The residue that stands out on this surface is a leucine: a greasy side chain in a neighborhood crowded with aspartates and glutamates. A binder here has to cover that leucine while answering a good deal of negative charge. The target is a DUF1488 family protein from Sphingomonas, and the binder is a 93-residue, three-helix minibinder. Every structure and every outcome below is a model's prediction; none of it has been measured at the bench.

Target sequence: MAQGQIEIDNNSILDNIDAELVEFTAEVDGDDYEFAVQYDLLEALSGDRPDGDGVEMLNRFIDQVSDAALSALSRNSDANPIVVSEADLE
Starting binder sequence: SKEKRKLMIHALAAVVNQAYEFGREYGLKDPEILEKKVEEFVDEKLEEVKPYLSEEDFEALEEEVRSRARAIVKHFKKKYEEALEERKRELGQ

The leucine is the target's L14. In the starting model, the binder's first helix lies over it with L12, A13 and V16, while I9 and H10 sit against the target's S12. Around that patch the binder places charge: K2 pairs with the target's D32, R5 with E34, and, from the third helix, R68 with E23 and K79 with D51. The second helix stays away from the target. This design is the first template.

The first round makes one edit, R24→K, on helix 1. Per the model, it probably enhances recognition of the target, by a clear margin. R24 hydrogen-bonds to the backbone of the target's G52; K24 instead forms a salt bridge with the target's E56. Trading a contact with a neutral backbone for one with an opposite charge may be what helps. K24 joins the template.

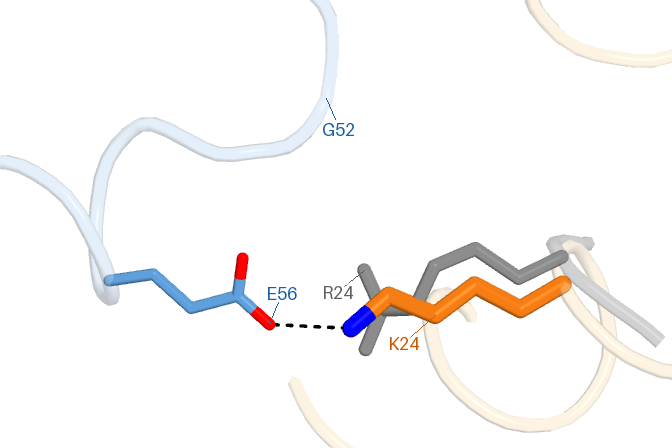
R24→K, with the old side chain in gray, the new one in orange and the target's G52 and E56 in blue. Only one of the repeated predictions is pictured each time, with dashes for its possible hydrogen bonds; the discussion ignores those that don't recur across predictions.

The next round tries H10→N, also on helix 1. When introduced into this binder, it is predicted to impair binding to the target severely. H10 hydrogen-bonds to the target's D9 and rests against D9, N11 and S12; N10 only grazes those three. Asparagine is polar too, but smaller and not aromatic, so it probably cannot fill the same space. The template keeps H10.

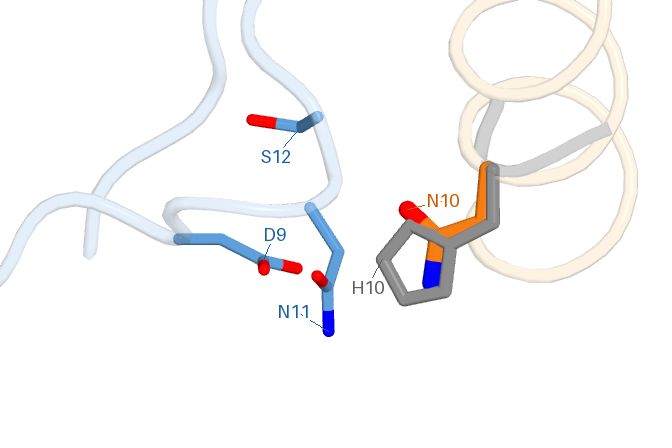
H10→N beside the target's D9, N11 and S12.

Two edits arrive together in the following round: Y20→Q on helix 1 and H75→F on helix 3. The model suggests that the pair leaves affinity for the target much higher than before. Y20 leans on the target's D15 and G52, whereas Q20 hydrogen-bonds to D15 and to the backbone of G52. H75 touches I17; F75 covers I17, D51 and G52, and the binder's neighboring I72 now reaches I17 as well. A plausible reading is that a polar side chain suits the acidic spot and a greasy ring suits the isoleucine, though the round cannot say how much each edit contributes. Both enter the template.

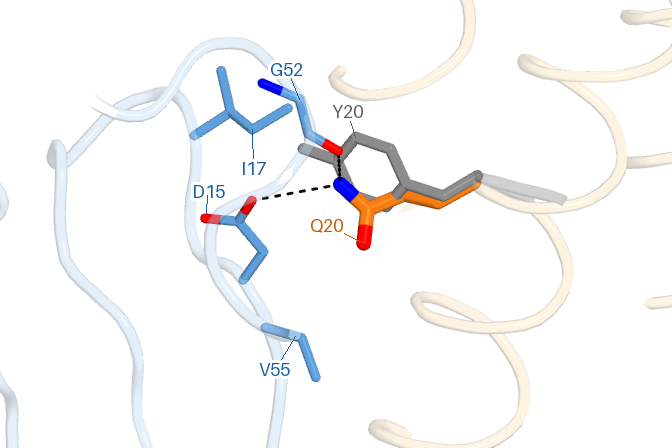
Y20→Q, with the target's D15, I17, G52 and V55.

Next come two glycines, A13→G on helix 1 and A71→G on helix 3. Summary for A13→G with A71→G: a predicted setback, and a large one. A13 fits against the target's S12 and L14, and G13 keeps only a faint touch on L14. Position 71 makes slight contact with the target's D18 before and after, and I72 loses I17. Glycine lacks a side chain and loosens helices, which could hurt at either site; the pair is not separated. Both alanines stay.

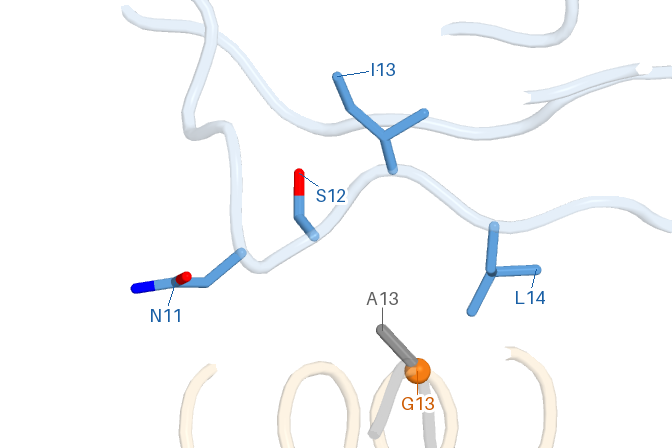
A13→G near the target's N11, S12, I13 and L14.

Now K50→R on helix 2 is paired with A71→S on helix 3. Per the model, this pair probably leaves recognition of the target intact. Residue 50 has no lasting contact with the target as lysine or arginine. S71 gains a hydrogen bond to the target's D18, where A71 has only a light touch. That one extra polar contact seems to add little. The template is unchanged.

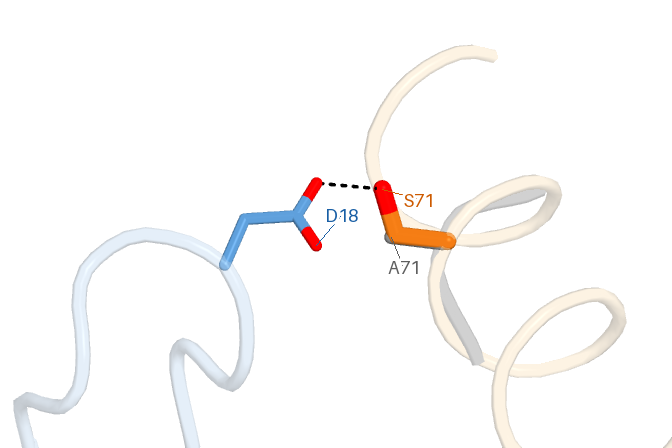
A71→S facing the target's D18.

A71→S returns, this time with K6→R on helix 1. When introduced into this binder, the two edits are predicted to have no real effect on binding to the target. K6 lies lightly near the target's D9, while R6 forms a salt bridge with D32, and S71 again bonds to D18. D32 already has a positive partner in K2, so a second may be largely redundant. Neither edit is carried forward.

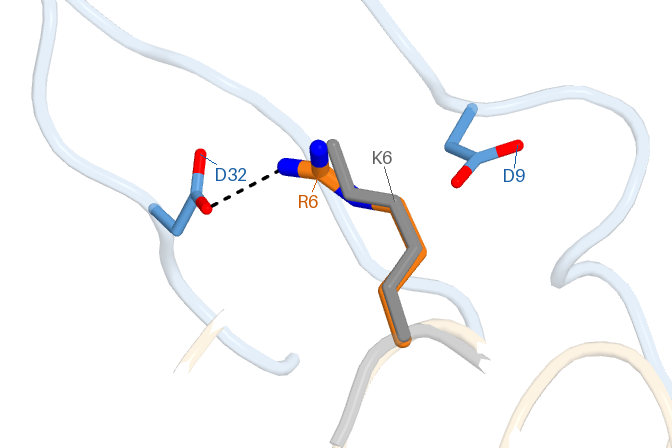
K6→R with the target's D9 and D32.

The next pair is K36→R on helix 2 and E90→G near the end of helix 3. The model suggests that these edits leave affinity for the target where it was. Neither position meets the target in either form, which fits the flat result. The template stands.

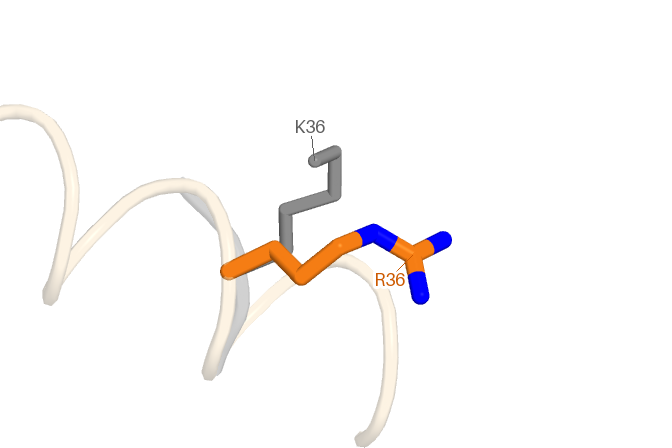
K36→R, at a position with no target residue close enough to draw.

A71→S comes back once more, alongside F76→Y on helix 3. Summary for A71→S with F76→Y: a neutral change, as predicted. S71 bonds to D18 and Y76 lightly meets the target's G52, a residue F76 does not reach. Meanwhile Q20 loses its hydrogen bond to the backbone of G52, so the gains and the loss may roughly cancel. The template keeps A71 and F76.

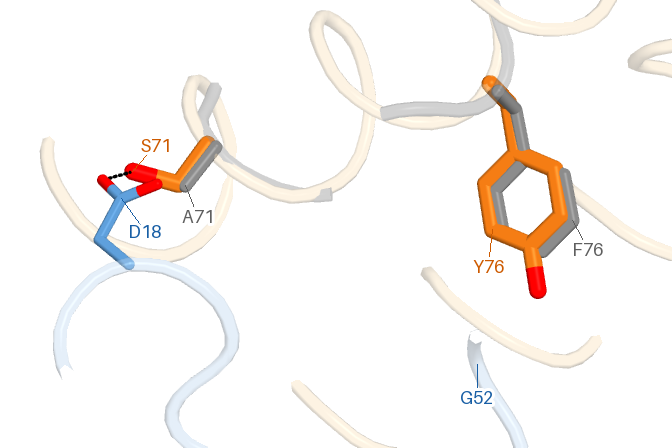
A71→S and F76→Y, with the target's D18 and G52.

A single edit follows on helix 3, I72→V. Per the model, it probably leaves recognition of the target intact. I72 rests on the target's I17; the shorter V72 does not hold that contact, and Q20 again lets go of the G52 backbone. On contacts alone one might expect a loss, and they do not explain why none is predicted. I72 stays in the template.

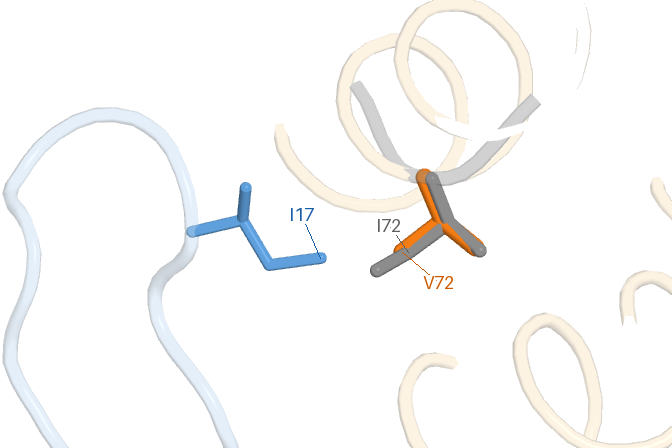
I72→V beside the target's I17.

Further along helix 3, the edit is K79→F. When introduced into this binder, it is predicted to impair binding to the target badly. K79 forms a salt bridge with the target's D51, and F79 merely brushes that aspartate. Q20 picks up some packing on D15, but I72 loses I17. A phenylalanine has no charge to offer an acid, which is probably the heart of the problem. K79 stays.

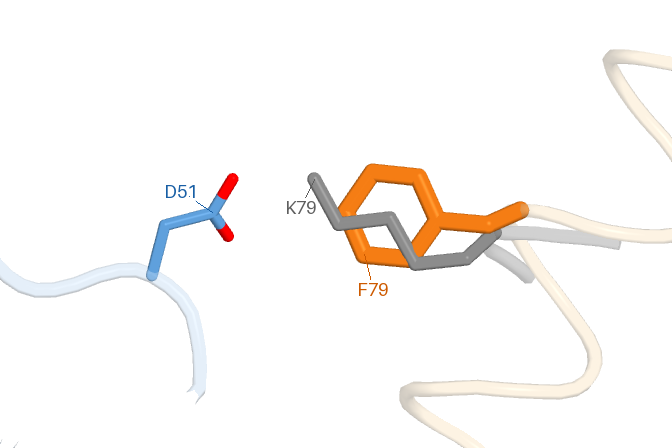
K79→F at the target's D51.

Back on helix 1, the edit is Q20→R. The model suggests that it leaves affinity for the target where it was. Q20 bonds to D15 and to the backbone of G52; R20 keeps the G52 bond, gives up D15 and forms a salt bridge with E56. One acidic partner is exchanged for another, and K24 already serves E56, so an even result is reasonable. The template keeps Q20.

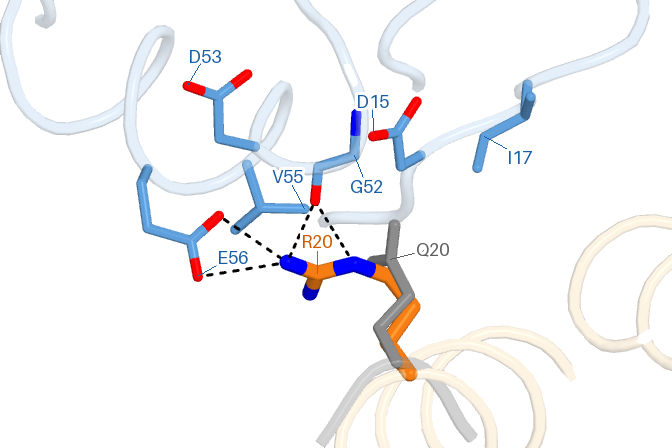
Q20→R among the target's D15, I17, G52, D53, V55 and E56.

The next round joins R5→K on helix 1 to A71→R on helix 3. Summary for R5→K with A71→R: a large setback, by prediction. R5 pairs with the target's E34, and K5 loses that contact despite keeping the positive charge. R71 gains a salt bridge with D18, yet Q20 drops both its hydrogen bonds and I72 leaves I17. The new charge pair evidently does not make up for the losses, but which edit causes them is unresolved. Neither is kept.

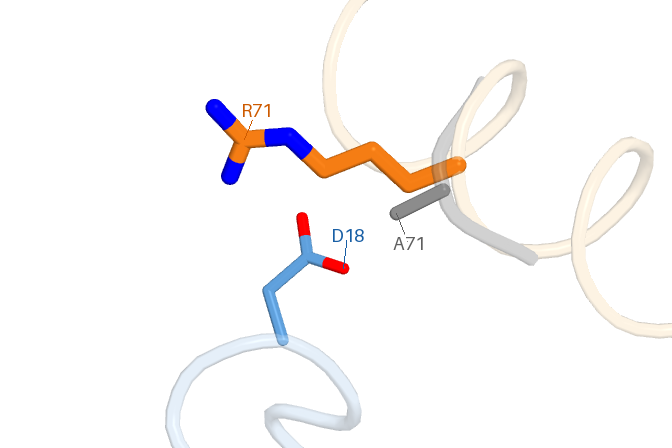
A71→R with the target's D18.

K2→Q and K24→R, both on helix 1, are tested together. Per the model, the pair probably impairs recognition of the target, by a clear margin. Q2 holds D32 through a hydrogen bond instead of a salt bridge, while R24 keeps the salt bridge to E56. K6 moves in to pair with D32, and I72 loses I17. Losing the charge at position 2 may matter, but the round does not isolate it. Both lysines remain.

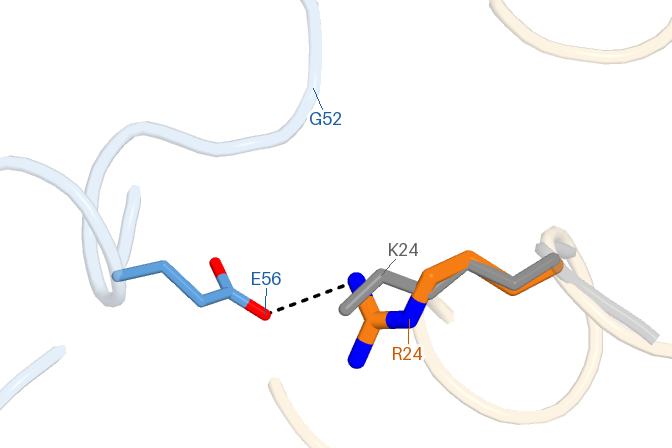
K24→R near the target's G52 and E56.

I9→R, on helix 1, is tried alone. When introduced into this binder, it is predicted to have no real effect on binding to the target. I9 packs against the target's S12 and T25; R9 does the same and adds a salt bridge with E23. In exchange, R5 loses its salt bridge with E34 and H10 its contact with S12, so the charge gained may simply offset the charge lost. The template keeps I9.

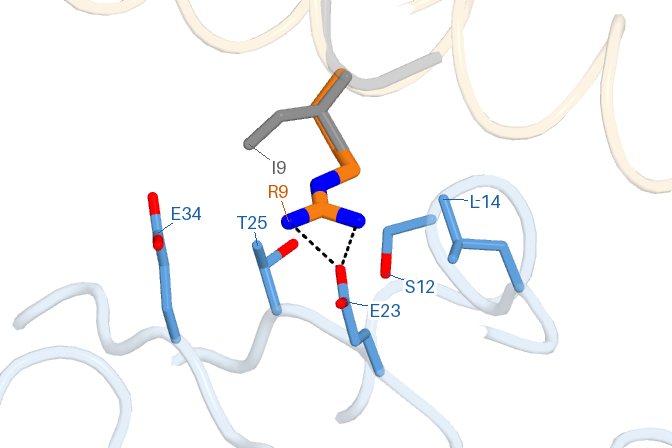
I9→R surrounded by the target's S12, L14, E23, T25 and E34.

Two bolder edits come next: A13→Y on helix 1 and F75→K on helix 3. The model suggests that together they leave affinity for the target far lower than before. A13 sits against S12 and L14, and F75 covers I17, D51 and G52; with both replaced, the model cannot settle on how the binder docks, so there are no new contacts to read. A bulky ring in a small space, or a charge against an isoleucine, could each be to blame. The template is unchanged.

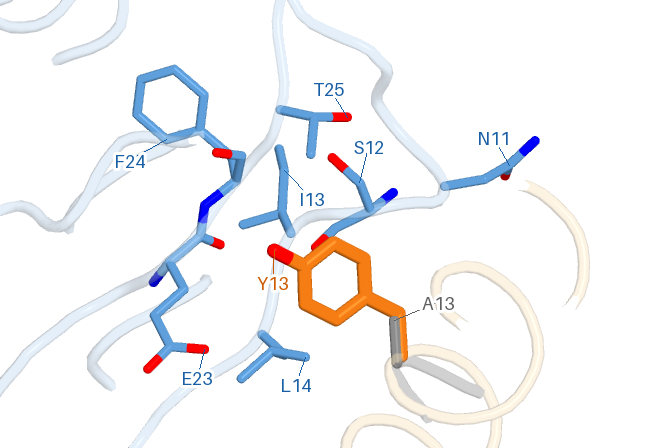
A13→Y, laid onto the earlier design's pose, with the target's N11, S12, I13, L14, E23, F24 and T25.

The last round returns to helix 3 with K79→Y. Summary for K79→Y: a setback in the predictions, plain but not among the largest. K79's salt bridge with D51 becomes a hydrogen bond from Y79. The tyrosine still offers D51 a polar partner, but not a positive charge, which probably explains the loss. K79 stays.

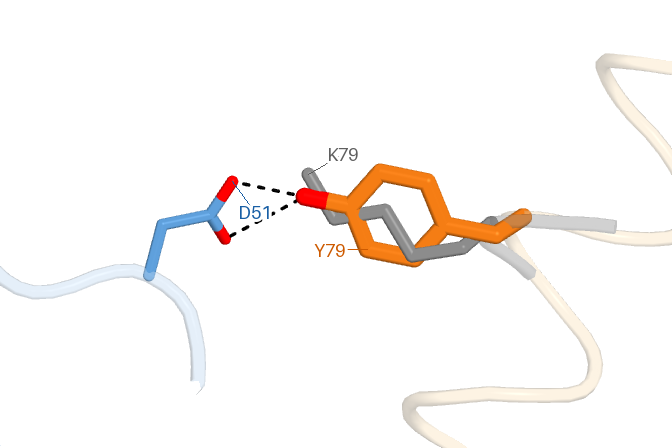
K79→Y at the target's D51.

The overall best is therefore the template carrying R24→K, Y20→Q and H75→F, predicted to be far better than the starting design.

Final binder sequence: SKEKRKLMIHALAAVVNQAQEFGKEYGLKDPEILEKKVEEFVDEKLEEVKPYLSEEDFEALEEEVRSRARAIVKFFKKKYEEALEERKRELGQ

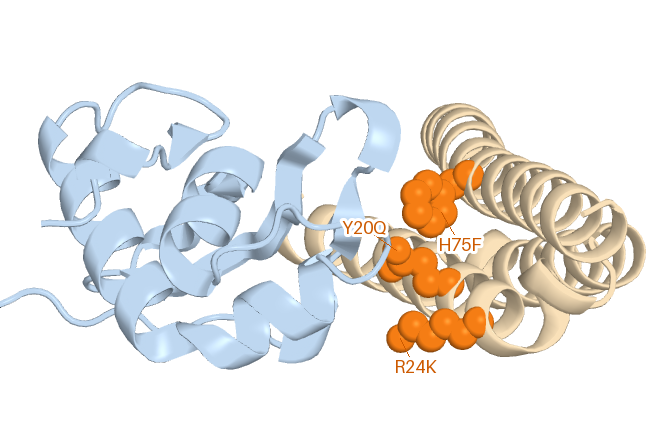
The whole final complex, target in pale blue and binder in pale orange, with the side chains that differ from the start shown as orange spheres.

What this target wants, as far as the predictions go, is a small greasy core ringed by well-placed positive charge. L12, A13 and V16 cover the target's L14. Position 13 seems to favor alanine, since glycine and tyrosine both accompany large losses, though each came with a second edit. H10 looks hard to replace, at least with asparagine. Near I17, the predictions favor phenylalanine at 75, with the caveat that it was only ever changed alongside another residue; position 72 accepts isoleucine or valine.

For the acids, lysine at 79 is the clearest case: both aromatic replacements are predicted to do worse, and the one that keeps a hydrogen bond to D51 loses less. Lysine at 24 is favored over arginine, facing E56. Keeping K2 for D32 and R5 for E34 is sensible, but the evidence there comes from paired edits. Position 20 works with either glutamine or arginine. The main things to avoid are removing a charge that already has an acidic partner, and assuming that a new salt bridge or hydrogen bond will help: at positions 6, 9 and 71, added polar contacts bring no predicted gain.